The binder covered a largely helical face of SconC from Saccharomycetales, where a strip of hydrophobic side chains ran between charged residues and flanking loops. It was a 91-residue minibinder that laid its first two helices against this surface.

Target sequence: MSSSGPKVIIISSDEEKFPVDQQIAEKSILIKNMINDLNPDGLQEDFEIPTPNVRASVLSKVLEWCEHHRNTQFPEDEDDDIKKSVPVEEWDRSFLKVDQEMLYEIILAANYLNIKPLLESGCKMVAEMIKSKSPEELRRTNSVVRWLSR

Starting binder sequence: GFEEKYAFLILLFNMAMDEAKNKLDAAQTKEEKRMAQSLGKSLRIIFSEIIKFLAEEAESEEELQYLKDLDELFSAAFSQFIDMAQEEINN

In silico complex, binder last:
Amino acid sequence: MSSSGPKVIIISSDEEKFPVDQQIAEKSILIKNMINDLNPDGLQEDFEIPTPNVRASVLSKVLEWCEHHRNTQFPEDEDDDIKKSVPVEEWDRSFLKVDQEMLYEIILAANYLNIKPLLESGCKMVAEMIKSKSPEELRRTNSVVRWLSR
Amino acid sequence: GFEEKYAFLILLFNMAMDEAKNKLDAAQTKEEKRMAQSLGKSLRIIFSEIIKFLAEEAESEEELQYLKDLDELFSAAFSQFIDMAQEEINN
Repeated sequence: MSSSGPKVIIISSDEEKFPVDQQIAEKSILIKNMINDLNPDGLQEDFEIPTPNVRASVLSKVLEWCEHHRNTQFPEDEDDDIKKSVPVEEWDRSFLKVDQEMLYEIILAANYLNIKPLLESGCKMVAEMIKSKSPEELRRTNSVVRWLSR
Repeated sequence: GFEEKYAFLILLFNMAMDEAKNKLDAAQTKEEKRMAQSLGKSLRIIFSEIIKFLAEEAESEEELQYLKDLDELFSAAFSQFIDMAQEEINN
């Protein structure tokens, strides 16, 4: 579905520009709604969309997820009444094995951009971390203790 | 007890609330205050979603009730923050 036509140019909070195919950008319901509201006859030229809550490194990760799932069908589609939950794919688990701060920022970005499957996958990863009783819990506790300490 | 099991969740909540409060304290324009308020609204949703997944694997009614109580506590705290941010936007 890529074409030589106009791109959606997503601009990070630190003003880095990410030109992407409209199909990729529309994984974000926020962006999809902005495109449709401001381009009722379809996209005629490159369209810039600022995302003031998402810095470039986080936006890059989010768009990587969107590209991987370019053709993925998620249960939030209204015609799929049978599916009740979105399983976390093995690729998604590997993709989300990032440090705690990056995972947190990806989750915030997914919520802001209204990318529900990414939000759910991220939150499930955090829930799994919370239930873990392994030595990895200690490593993350040390990072968090730095934030707690006065 | 459950306090120990979910200590990391409570810690994440405290850090997220501090981040939201700091963003509001640093805000100088109505738009910046609206952004801080929006962060609070996002965090409310995120913590409820995390607790939902934790509740799916709860092993007892007592654990499930503890998680419901945390969700109510976190939700109330985020709602209070959102209301405070609205007052700053209105002033």

All structures and outcomes described here are computational predictions, and none was measured in the laboratory.

## Trial 1: L11D/F53L

L11D/F53L was predicted to be strongly deleterious relative to the starting design. On helix 2, F53 had lain against target E120, C123 and K124, whereas the leucine met S85, A127, E128 and K131 in a different binding pose. On helix 1, D11 gained a salt bridge to target R139. Losing the ring may have unseated the binder, though either mutation could have contributed.

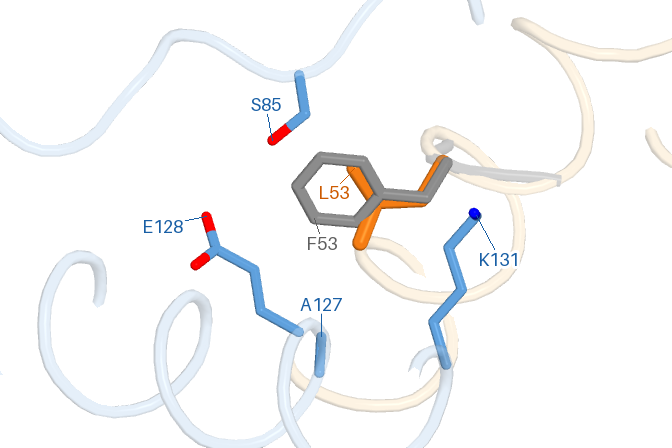
F53L near target S85, A127, E128 and K131, with the old binder laid onto the new pose, the old side chain gray, the new one orange and target residues blue. Each close-up shows one of several predicted models, with close polar atoms joined by dashes; the description keeps to bonds found in a majority of the models.

## Trial 2: M35R

Computed binding went up with M35R, which was carried forward. This helix 2 methionine had grazed target P52 and N53, and the arginine only brushed N53. A charged side chain may suit such a peripheral site, but the contacts did not explain the gain.

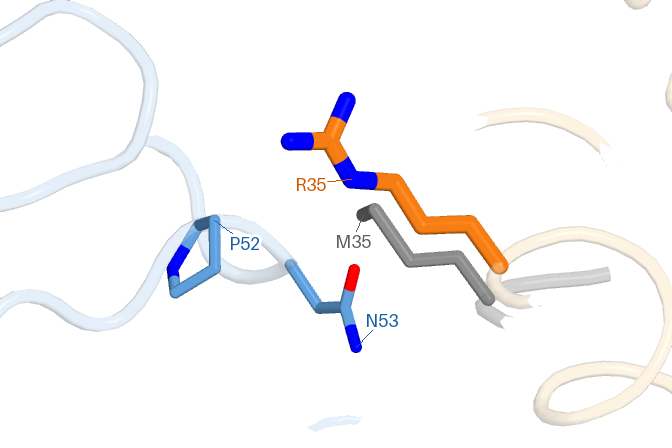
M35R beside target P52 and N53.

## Trial 3: A7G/R35M/D71N

A7G/R35M/D71N was predicted to bind more weakly than the best design so far. Position 7 still grazed target L138, M35 again brushed P52 and N53, and position 71 on helix 3 made no lasting contact. Undoing the previous gain probably mattered, and glycine may also have loosened helix 1.

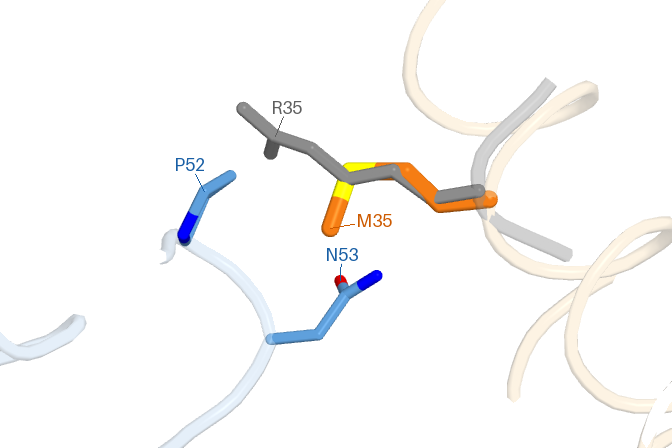
R35M beside target P52 and N53.

## Trial 4: I46M/K52S

With I46M/K52S, computed binding fell sharply. In the middle of helix 2, I46 had fitted against target I107, L108 and N111; methionine kept I107 but traded the others for Y104. Serine gave up the contact of K52 with target K84. The compact, branched isoleucine may fit this patch better, but the two effects were not separated.

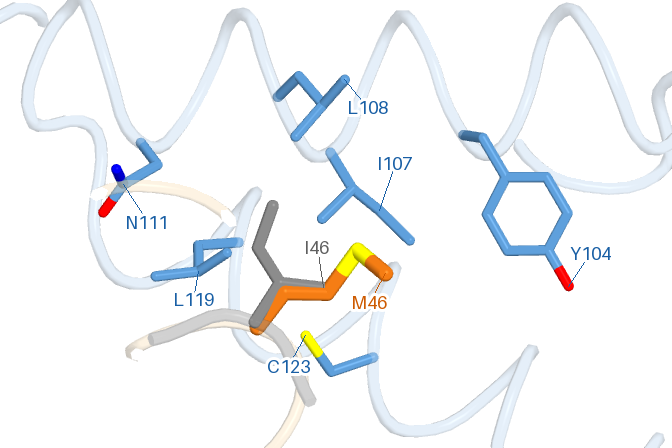
I46M among target Y104, I107, L108 and N111.

## Trial 5: A16L/E19I/E49D

A16L/E19I/E49D was predicted to bind far more weakly. Target Y104 lost its hydrogen bond and packing with binder E19, its light contact with A16 and its packing with L43, while gaining L12. Neither new hydrophobic side chain on helix 1 found a steady partner, so both may have been left exposed. The shorter D49 still reached target C123.

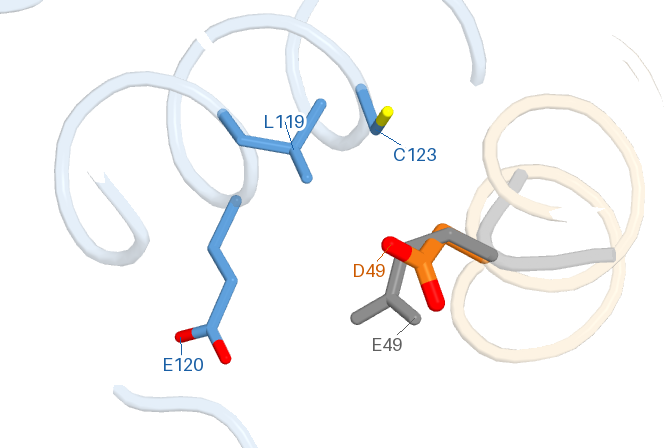
E49D near target L119, E120 and C123.

## Trial 6: E57Q

E57Q was predicted to be deleterious. Near the end of helix 2, glutamine kept the backbone hydrogen bond to target K131 and added packing against it, while binder I50 lost target A127. Removing an acid near target lysines might have cost something, but the local contacts offered no clear explanation.

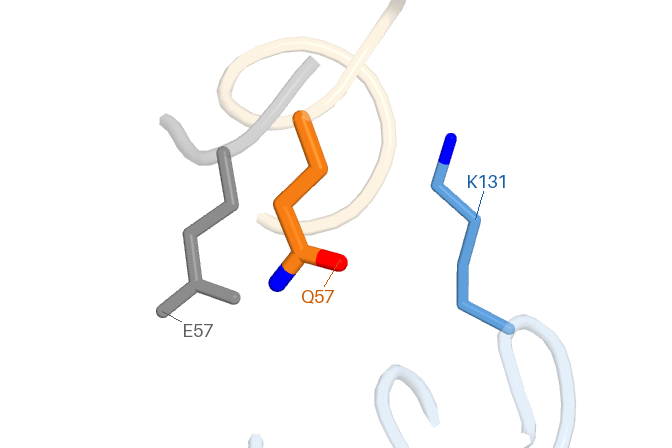
E57Q beside target K131.

## Trial 7: F8Y/E57A

F8Y/E57A was predicted to bind more tightly, and both mutations joined M35R in the best design so far. On helix 1, tyrosine preserved the ring's contacts with target I130, K133 and L138, lost M129 and added a hydrogen bond to Q100. A57 rested against target K131 without the earlier hydrogen bond. A ring with a polar tip plausibly suited the edge of this hydrophobic patch, though neither mutation was tested alone.

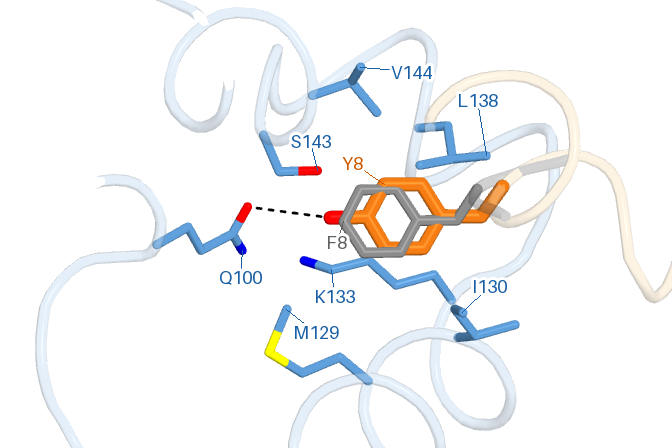
F8Y among target Q100, M129, I130, K133 and L138.

## Trial 8: K5S/Y8L

Computed binding went down with K5S/Y8L. Leucine still touched target I130 and L138 but lost K133 and the hydrogen bond to Q100. Serine removed a positive charge near target K131, which gained a hydrogen bond from binder Y6. That change looked favorable, making the missing ring the likelier cause.

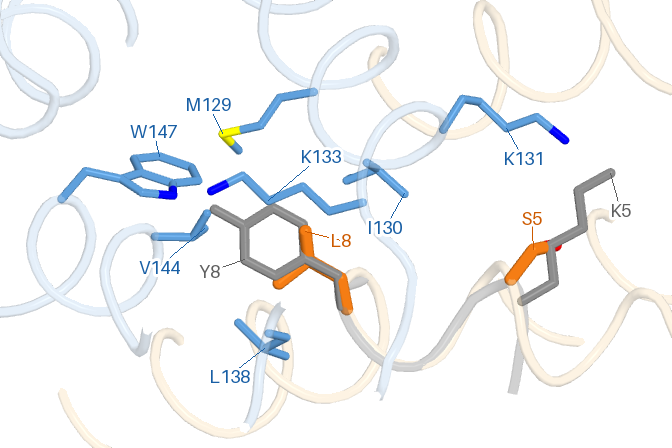
Y8L and K5S near target I130, K131, K133 and L138.

## Trial 9: E19L/A57S

E19L/A57S was predicted to be neutral and was not kept. Position 19 exchanged its hydrogen bond and packing with target Y104 for hydrophobic contact with W147 and L148 in a target loop. S57 formed a hydrogen bond to target K131 where alanine had simply packed. Gains and losses may have cancelled.

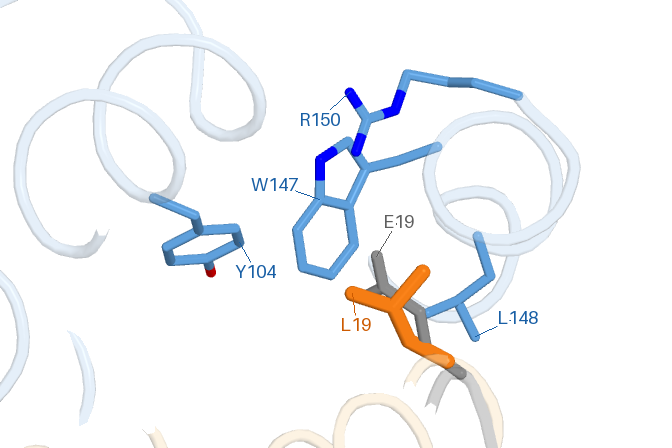
E19L near target Y104, W147 and L148.

## Trial 10: K5D

K5D left computed binding essentially unchanged, so K5 stayed. Aspartate removed the like-charge pairing with target K131 but only skimmed I130 and K131, while binder Y6 settled against K131. The apparent repulsion had probably cost little.

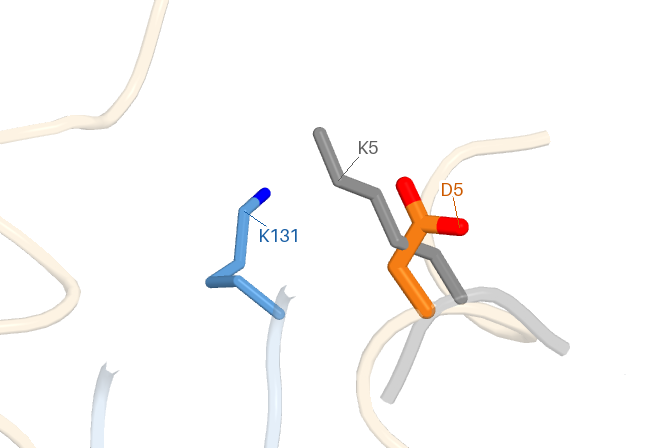
K5D beside target K131.

## Trial 11: E4S/I45T

The predicted effect of E4S/I45T was neutral, and neither mutation was retained. S4 grazed target P135, where glutamate had made no stable contact. I45 had lightly touched target N111 and L119, and threonine kept only N111. Both positions seemed peripheral enough to tolerate smaller polar residues.

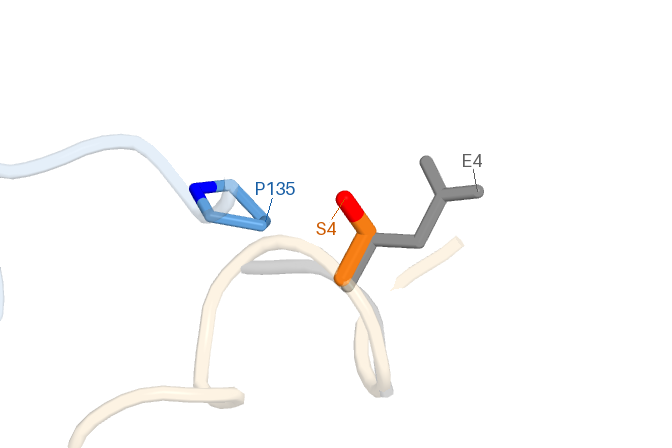
E4S beside target P135.

## Trial 12: E49D/F53M

E49D/F53M was predicted to be strongly deleterious. Aspartate lost the contact of E49 with target C123, methionine held C123 and K124 but let go of S85 and E120, and the binder shifted. As in trial 1, a nonaromatic residue at 53 accompanied an altered pose, suggesting that the broad ring helped seat helix 2.

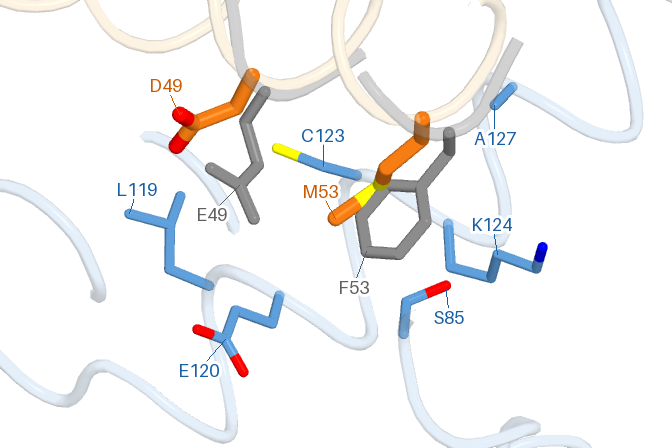
F53M and E49D among target S85, E120, C123 and K124.

## Trial 13: M15Q/E49T/A57E

M15Q/E49T/A57E was predicted to be beneficial and became the best design so far. Threonine kept the contact with target C123 without placing an acid beside E120, which now formed a salt bridge with binder K52. The restored E57 paired with target K84 instead of touching K131, and binder E56 settled against K84 and S85. Q15 brushed target V145 and W147, where methionine had lacked a steady partner, while binder E19 lost its hydrogen bond to Y104. Relief of repulsion was a plausible reason, but no mutation was isolated.

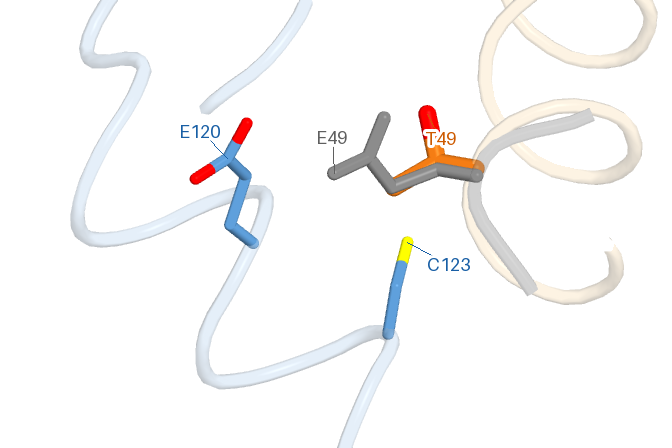
E49T beside target E120 and C123.

## Trial 14: I50V/F53T/E56Q

Computed binding dropped steeply with I50V/F53T/E56Q. Valine kept target C123 and V126 but no longer reached A127, and threonine touched only K124 and A127. Glutamine lost the hydrogen bonds of E56 to target S85. The salt bridge from binder K52 also disappeared, and E57 switched from target K84 to K131. The smaller side chains probably left the center of the interface underfilled as the hold on the loop loosened.

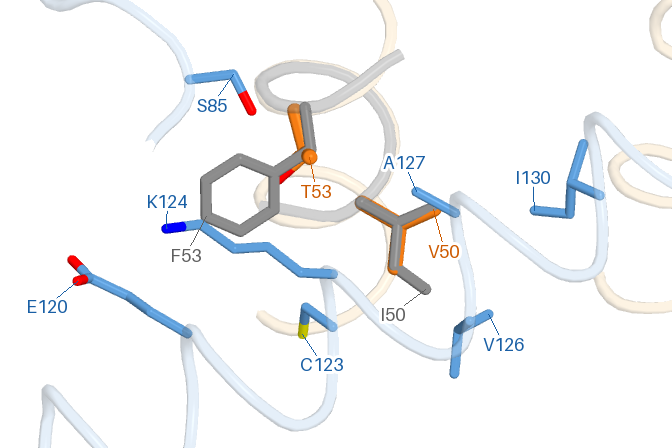
I50V and F53T among target S85, E120, C123, K124, V126 and A127.

## Trial 15: Y8W

Y8W was predicted to bind about as tightly as the best design so far, and tyrosine stayed. Tryptophan retained target I130, K133 and L138, exchanged M129 for E137 and V145, and donated a hydrogen bond to the S134 backbone. The site appeared to accept a larger ring without rewarding it.

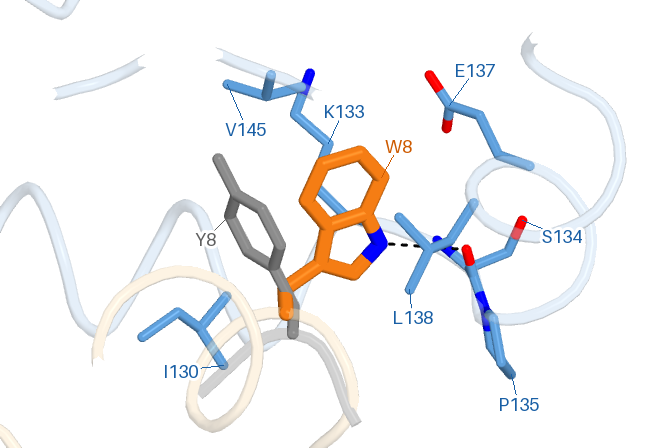
Y8W among target I130, K133, S134, E137, L138 and V145.

## Trial 16: Q15Y/L54F/E56A

Q15Y/L54F/E56A was predicted to bind much more weakly. Y15 leaned on target V145, and F54 met the same A127, I130 and K131 as leucine had. Alanine touched target K83 but lost the hydrogen bonds to S85, while binder F53 left S85 and E57 swapped K84 for K131. Release of this target loop, or crowding at position 54, could account for the drop.

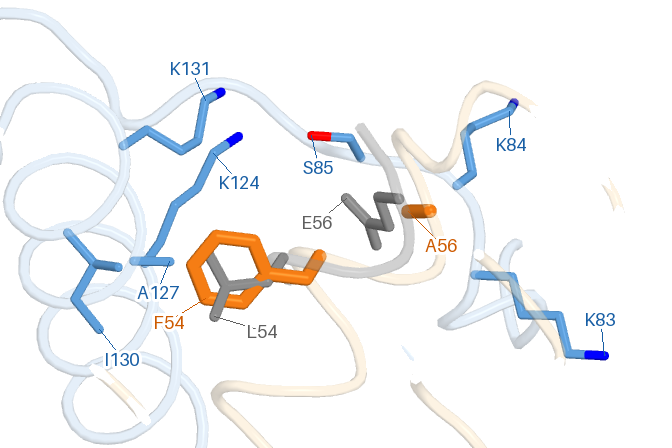
L54F and E56A near target K83, K84, S85, A127, I130 and K131.

## Trial 17: L9W/L43P/E57L

Computed binding went down with L9W/L43P/E57L. Tryptophan added target V126 to the I130 contact, and L57 gave up the K84 salt bridge to lie against target A127, E128 and K131. The binder shifted, gaining contacts around target K131 but pulling its Y8 and L12 off I130. Position 43 had no steady contact before or after, although proline could have distorted helix 2.

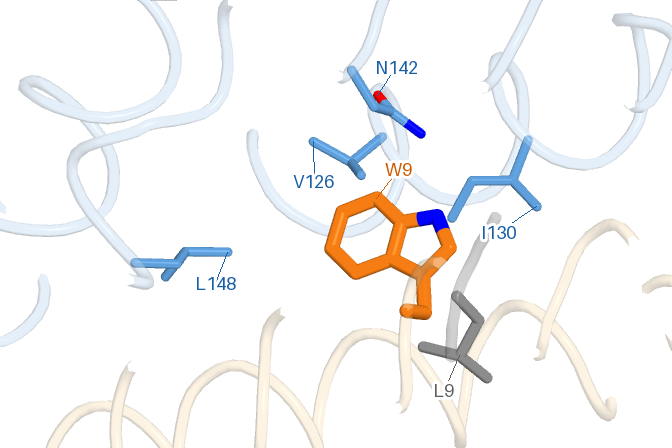
L9W near target V126, I130, N142 and L148.

## The final design and the target's preferences

The best design overall came from trial 13. It carried F8Y/M15Q/M35R/E49T and was predicted to bind far more tightly than the starting design, with a confidently modelled interface.

Final binder sequence: GFEEKYAYLILLFNQAMDEAKNKLDAAQTKEEKRRAQSLGKSLRIIFSTIIKFLAEEAESEEELQYLKDLDELFSAAFSQFIDMAQEEINN

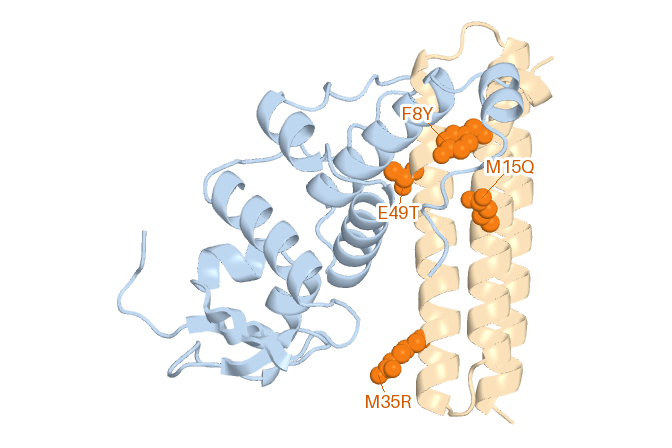
The whole final complex, with the target pale blue, the binder pale orange and side chains that differ from the start as orange spheres.

The predictions favor a hydrophobic ridge on binder helix 2, with L39 and I46 against target I107 and L108, and I50, F53 and L54 along the target helix from E120 to K131. Helix 1 completes the cover over target I130 with L9, L12 and an aromatic residue at 8, where tyrosine and tryptophan served about equally.

Around this core, they favor a small neutral residue at 49, K52 opposite target E120, and glutamates at 56 and 57 to hold the target loop at K84 and S85. Arginine was preferred to methionine at 35, while binder positions 4, 5 and 45 tolerated some change. They argue against nonaromatic residues at 8 or 53, reshaping I46, I50 or L54, aspartate at 49, replacing E56 and proline within helix 2, although each of these cautions rests on mutations made in combination.